# Reading the edits to a nanobody against OGG1

The target was the N-glycosylase/DNA lyase OGG1 from Arabidopsis thaliana.

Target sequence: MKRPRPTSQPSISSTVKPPLSPPVTPILKQKLHRTGTPKWFPLKLTHTELTLPLTFPTGQTFRWKKTGAIQYSGTIGPHLVSLRQRPGDDAVSYCVHCSTSPKSAELALLDFLNAEISLAELWSDFSKKDPRFGELARHLRGARVLRQDPLECLIQFLCSSNNNIARITKMVDFVSSLGLHLGDIDGFEFHQFPSLDRLSRVSEEEFRKAGFGYRAKYITGTVNALQAKPGGGNEWLLSLRKVELQEAVAALCTLPGVGPKVAACIALFSLDQHSAIPVDTHVWQIATNYLLPDLAGAKLTPKLHGRVAEAFVSKYGEYAGWAQTLLFIAELPAQKTLLQSFSQPINKLDESAEVNETSCDTLKP

Starting nanobody, numbered sequentially along the chain: QVQLVESGGGLVQPGGSLRLSCAASGFTFSSYEMTWVRQAPGKGPEWIATIVTAGMTMYDDSTEGRFTISRDNAKNTLYLQMTSLKPEDTALYYCARQKDSEERDFETFDVRGPGTQVTVSS

This is the structural model for those sequences.
Amino acid sequence: MKRPRPTSQPSISSTVKPPLSPPVTPILKQKLHRTGTPKWFPLKLTHTELTLPLTFPTGQTFRWKKTGAIQYSGTIGPHLVSLRQRPGDDAVSYCVHCSTSPKSAELALLDFLNAEISLAELWSDFSKKDPRFGELARHLRGARVLRQDPLECLIQFLCSSNNNIARITKMVDFVSSLGLHLGDIDGFEFHQFPSLDRLSRVSEEEFRKAGFGYRAKYITGTVNALQAKPGGGNEWLLSLRKVELQEAVAALCTLPGVGPKVAACIALFSLDQHSAIPVDTHVWQIATNYLLPDLAGAKLTPKLHGRVAEAFVSKYGEYAGWAQTLLFIAELPAQKTLLQSFSQPINKLDESAEVNETSCDTLKP
Amino acid sequence: QVQLVESGGGLVQPGGSLRLSCAASGFTFSSYEMTWVRQAPGKGPEWIATIVTAGMTMYDDSTEGRFTISRDNAKNTLYLQMTSLKPEDTALYYCARQKDSEERDFETFDVRGPGTQVTVSS
């Protein structure tokens, strides 16, 4: 566990004169509501539309934490929320720990989950186009693509360059700590993601001292470039939701540290660009297994990156990025083990869940 | 001929200490971020720590405070000083070079060594 330095630093004397300006109006109190005893409500998404372990720890976000055996927590703007998914329950449940209002938090959560997009409808369409997808999808339900804030998504993926998930998460935790603290859950601190202005006050040297390496230059350079955008960097990023994918990718690639793969991640996970395909060596292997078998064994080249993206879109249509995401998840070692364990259409049972979780690492079909 | 070779592993009692070394050759060592990773039987690889070119460090929570990553650029050598070892630290430990500035995927290492075994048992 990361330990903040205790107050071994000399503290400011309590005799410091407090020549306060007029007391800050209680605007912040009126805008934030903290819940002492959280209440849980059903979210109108069934287990086939949302499965938490197939959505959150899959590399599309690094700001959500597993805060219990069946619980994940994170922030969406000023809202700190938890989701849990009890075995046997039809719907995912949520609770709000901090928000501007409970209704605002619920609406933000549904928007963040892309809840108006039906996975059942998408997967039915993909299965008609590719029966192999249909076979995989029966066992891996509820893998959603999130709709993240574009600035938040951009900064997270700048941290991802040549990096592993655990280290990315530590970097993203540092960046998150620059924002307003909203609460602690299960030993994790949760913060509202810092504003562009707040990010602009962190120097490259400060990021380097925090262990970001060369990515510090990308973050500070990108923040500076966004602040220079006419109308503001946040508005510039949001405007990319309304342009064609190729234009969005080209615009993003003008930012320091943003290449085609990072741009496709931002497009897919925050800009409503549902056909974006982040091509890496894993996606290349999936593509040669599923779409381009004649290229199995060939080396991935920049020209072949375009071929891969086109193949996914040609096969699955305007939501090809969602199809690619499931195919990627299906090839992960943990999910391969789970898929091999299916010998009957029997879901994991509650009474054996704890034992099955331990034995899933060694489970046979 | 990029090469990484680890040494310094062995059997140690709980509470003990070990110092692992990773000798690098065939590349400009000082220009790369370097990482220690471990893999226990039946588990996937675990990131332990990274040291960047300027010497700043980052650690996984489970090893922070007990393990210290360092580098000697004049000797082209990466180190991991381990203290307060626990049975759950038993694993194959290997060093890895981070890929240089490529933005293409989450894969982070283009070269790793064969590893050195650390066994913590009484």

All structures and outcomes here were computed, and none was measured.

## 1. V52N

Val52, in the binder's CDR2, grazed target Arg167, Gly211 and Gly213. The calculation strongly disfavored asparagine there, so valine stayed. The mutant could not be placed reliably on the target, leaving no contacts to interpret. A polar amide may have been costly to bury in this spot.

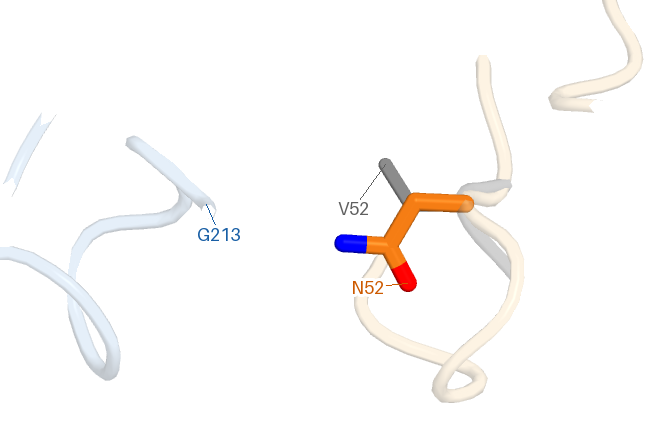
V52N near target Gly213, with the old side chain (gray) overlaid on the new pose, the new one in orange and the target in blue. Dashes in these pictures mark polar contacts in a single prediction; the text goes by what most predictions agree on, which may be fewer bonds.

## 2. V52M

The same lightly engaged valine became methionine. This mutant was disfavored and set aside. Met52 rested against target Gly211, and the binder moved. Since a polar and a longer nonpolar replacement both lost ground, the site probably suited a compact hydrophobic residue.

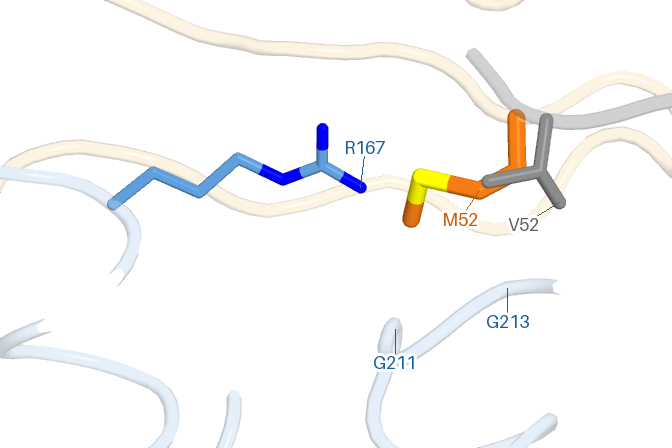
V52M with target Arg167, Gly211 and Gly213.

## 3. M56Y

Tyrosine replaced CDR2 Met56, which lay against target Arg208 and Lys209. The calculation favored the edit, and it entered the working design. Tyr56 kept both partners in an adjusted pose. Its ring may have offered a better surface for their long, positively charged side chains.

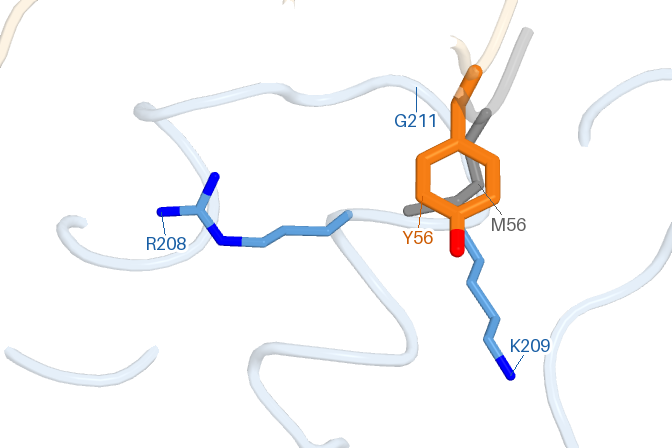
M56Y with target Arg208, Lys209 and Gly211.

## 4. E102D

Glu102 in CDR3, which had no lasting contact with the target, was shortened to aspartate. The calculation was essentially indifferent, and glutamate remained. Asp102 found no steady partner either, so despite some repositioning of the binder, side-chain length seemed unimportant here.

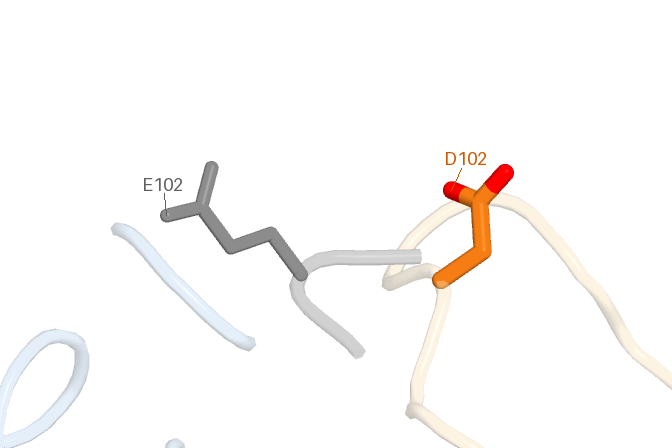
E102D with the old binder overlaid on the new pose and no target residue near enough to draw.

## 5. R104Y

Arg104 in CDR3, which leaned on target Gly257 and Val258, became tyrosine. The mutant came out about level with the working design and was not kept. Yet in the altered pose, Tyr104 hydrogen-bonded to the backbone of target Phe157 and Leu158 and touched Ser161, Tyr218, Gly257, Val258 and Val262. Weaker engagement of target Asn162, which lost contact with binder Lys99 and Thr108, may have offset these gains.

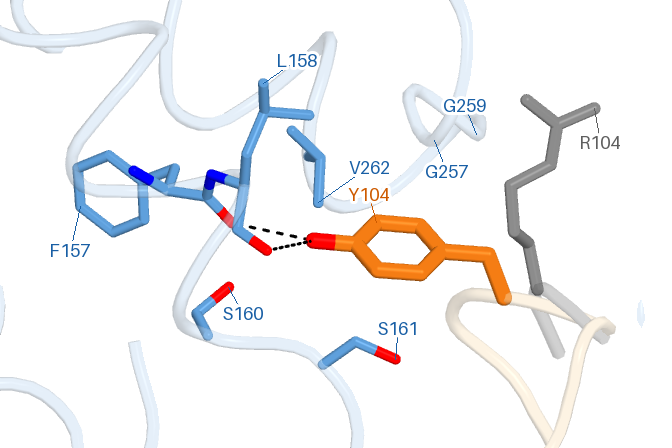
R104Y among target Phe157, Leu158, Ser161, Gly257 and Val262.

## 6. R104G

Glycine at binder position 104 removed the arginine side chain that met target Gly257 and Val258. This edit was favored and carried forward. Gly104 only skimmed target Ser161 and Lys261, but the binder resettled and its Ser101 backbone hydrogen-bonded to target Asn162. Glycine probably allowed a loop shape that both arginine and tyrosine hindered.

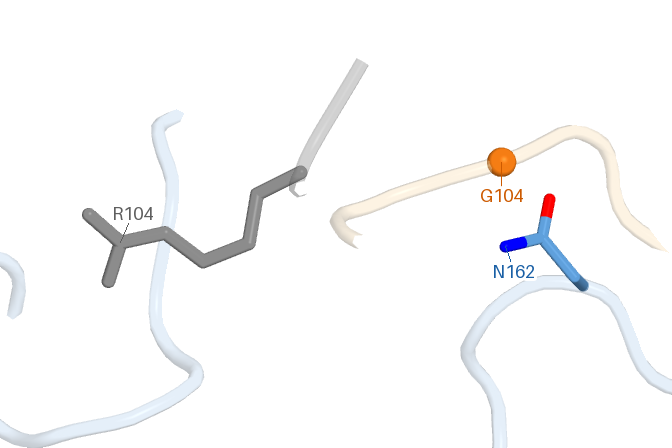
R104G near target Asn162, with the old binder overlaid on the new pose.

## 7. D100N

CDR3 Asp100, in faint contact with target Tyr214, was exchanged for its neutral counterpart, asparagine. Favored by the calculation, the mutant became the working design. Asn100 merely brushed target Asn162, while binder Ser101 gained another hydrogen bond to that residue. The benefit may have been indirect, with the loss of charge letting the loop settle differently.

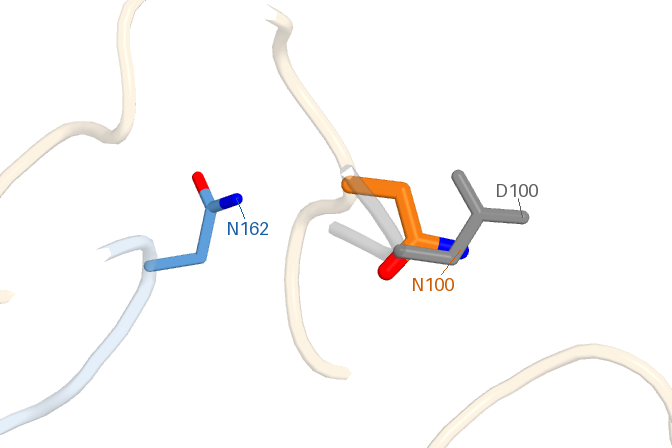
D100N near target Asn162, with the old binder overlaid on the new pose.

## 8. E103F and T108P

In CDR3, Glu103 had no steady partner and became phenylalanine, while Thr108 grazed target Asn162 and Asn163 and became proline. The calculation favored the pair, and both were kept. Phe103 met target Gly259 and Pro108 sat against Asn163 and Asn164, although binder Phe106 lost hydrophobic contacts. Added nonpolar surface or a stiffer loop could have helped, but neither edit was tested alone.

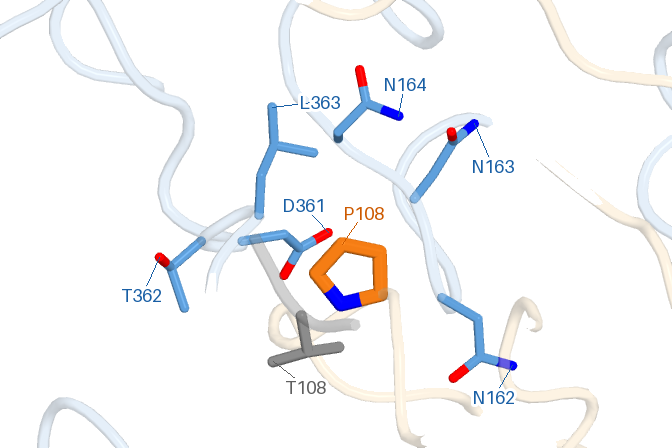
T108P with target Asn162, Asn163, Asn164 and Asp361 to Leu363.

## 9. Y56T and F106I

Two binder aromatics gave way to smaller, branched residues. Tyr56 had contacted target Arg208 and Lys209, and Phe106 had contacted target Phe157, Ser160, Lys261 and Cys265. The combination was disfavored and dropped. Thr56 scarcely reached its neighbors, Ile106 lay against target Lys261 and Asp280, and binder Asp105 lost a backbone hydrogen bond to target Asn162. Reduced packing at either site might have been responsible.

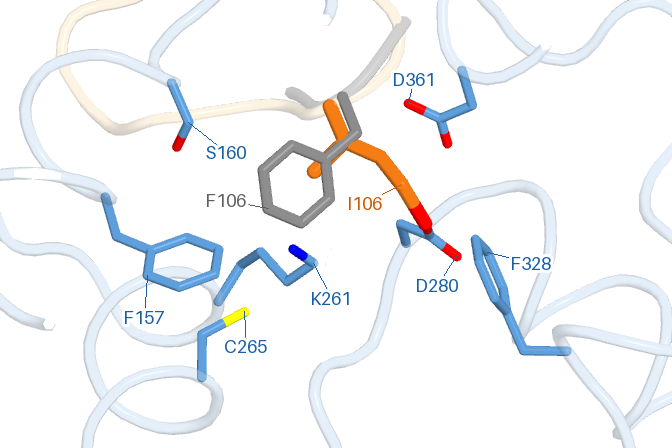
F106I among target Phe157, Ser160, Lys261, Cys265 and Asp280.

## 10. T50D and K99T

CDR2 Thr50, resting on target Arg167, became aspartate, and CDR3 Lys99, resting on target Asn162, became threonine. The calculation disfavored this mutant, leaving the working design unchanged. Asp50 formed a salt bridge with Arg167, but Thr99 hardly reached Asn162, and binder Ser101 lost a hydrogen bond to it. The bridge may not have repaid the cost of burying a charge, or the fault may have lain in CDR3.

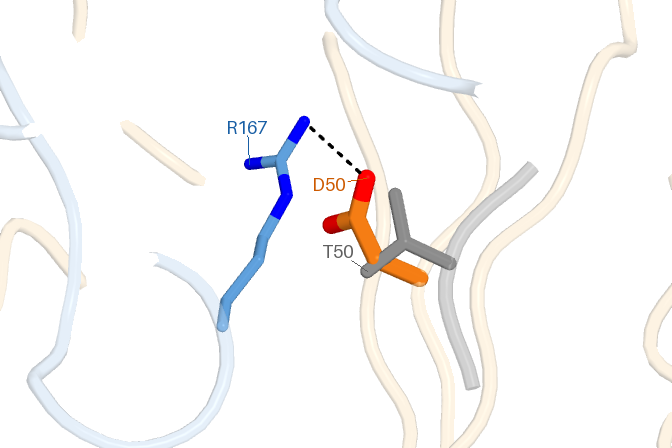
T50D beside target Arg167.

## 11. Y56D and K99G

Aspartate replaced binder Tyr56 beside target Arg208 and Lys209, and glycine replaced binder Lys99 beside target Asn162. Together the edits were favored, and both joined the working design. Asp56 kept the tyrosine's partners, Gly99 only brushed Asn162, and binder Phe103 gained contact with target Asp280, Leu300 and Thr301. A negative charge plausibly suited the basic patch, though no salt bridge appeared, and glycine may have freed the loop. Their contributions could not be separated.

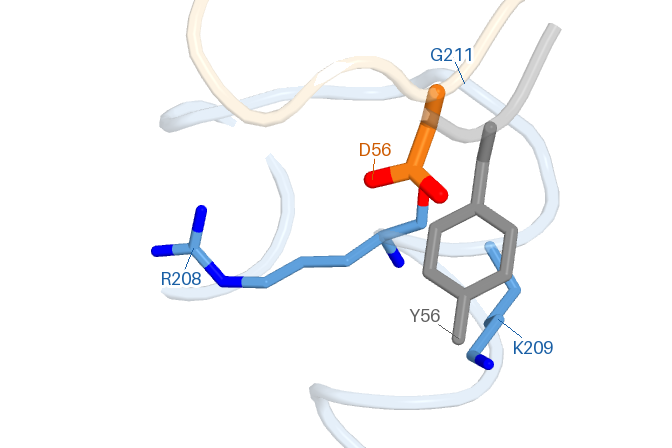
Y56D with target Arg208, Lys209 and Gly211.

## 12. G99L

Binder Gly99, just within reach of target Asn162, was enlarged to leucine. The edit was disfavored, so glycine stayed. Leu99 engaged Asn162 no better, binder Met58 lost target Phe212, and binder Arg38 came near the like-charged target Arg3. Leucine probably cost flexibility without adding useful packing.

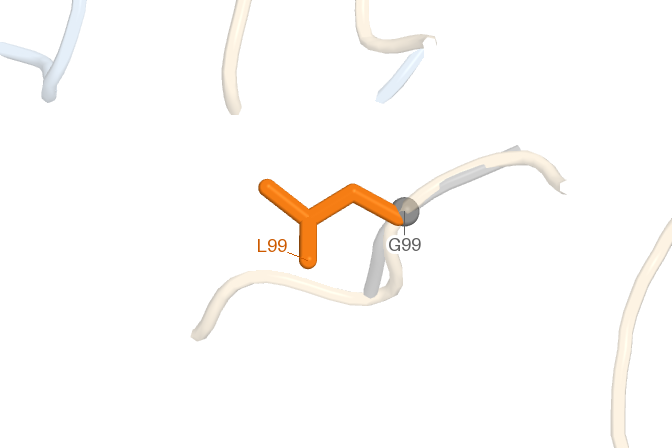
G99L, with no target residue near enough to draw.

## 13. T57F and D105Y

CDR2 Thr57, which skimmed target Ala210 and Gly211, became phenylalanine. CDR3 Asp105, hydrogen-bonded to target Asn162, Asn163 and Thr281 but close to the like-charged Asp280, became tyrosine. The calculation disfavored the pair, and neither was retained. In a changed pose, Phe57 met target Pro10 and Ser11, while Tyr105 hydrogen-bonded to target Gly59 and Asp280 and contacted Phe157, Lys261 and Cys265. Losing the aspartate's bonding network was a plausible cause, though Phe57 may have shared the blame.

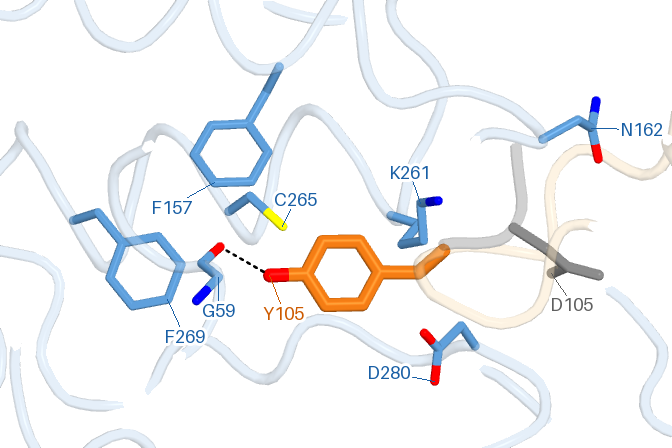
D105Y among target Gly59, Phe157, Asn162, Lys261, Cys265 and Asp280.

## 14. F106W

Tryptophan replaced binder Phe106, which by now nestled against target Ile165 and Phe328 and bonded through its backbone to Asp280 and His282. The calculation showed no clear preference, and phenylalanine remained. Trp106 preserved those contacts and added target Gly59 and Phe62. Packing lost at binder Phe103 and Pro108 may have cancelled the gain.

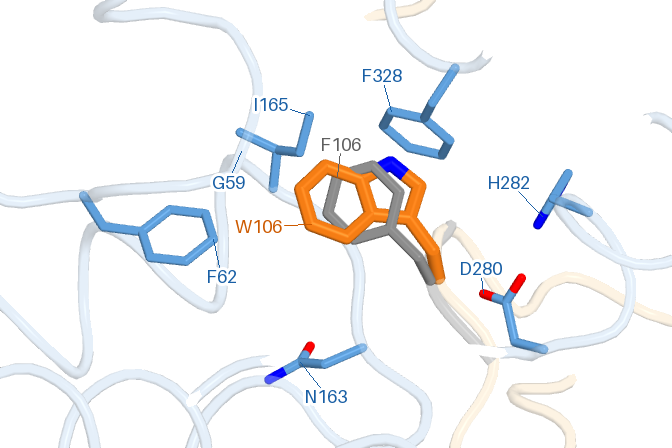
F106W among target Gly59, Phe62, Ile165, Asp280, His282 and Phe328.

## The resulting design and the target's preferences

The best design was mutant 11, which carried M56D, K99G, D100N, E103F, R104G and T108P and was strongly favored over the start.

Final sequence: QVQLVESGGGLVQPGGSLRLSCAASGFTFSSYEMTWVRQAPGKGPEWIATIVTAGDTMYDDSTEGRFTISRDNAKNTLYLQMTSLKPEDTALYYCARQGNSEFGDFEPFDVRGPGTQVTVSS

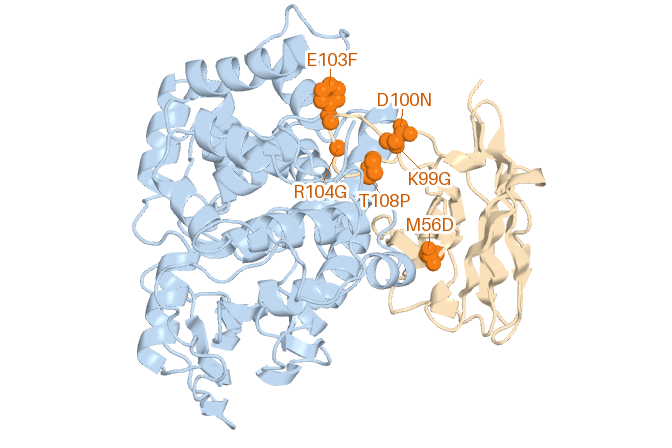
The final complex, with the target pale blue, the binder pale orange and side chains that differ from the start as orange spheres.

In this confidently predicted interface, acidic binder residues met basic target ones: Glu33 paired with Arg167 and Arg215, and Asp61 and Glu64 with Lys170. Binder Trp47, Thr50 and Met58 supplied the surrounding packing. The predictions favored compact valine at 52 and, at 56, tyrosine or the aspartate that arrived with Gly99.

In CDR3, they favored a loop that hydrogen-bonded along target Asn162 to Ile165, largely through its backbone. That loop had glycines at 99 and 104, neutral Asn100, Pro108, and Asp105 bonded to target Thr281. Binder Phe103 covered target Leu300 to Pro302, and either phenylalanine or tryptophan served at 106.

The predictions argued against asparagine or methionine at 52 and leucine at 99. With less certainty, because the edits came in pairs, they also discouraged aspartate at 50, threonine at 56 or 99, aromatics at 57 or 105, and isoleucine at 106. Extra contacts alone did not ensure a favored design.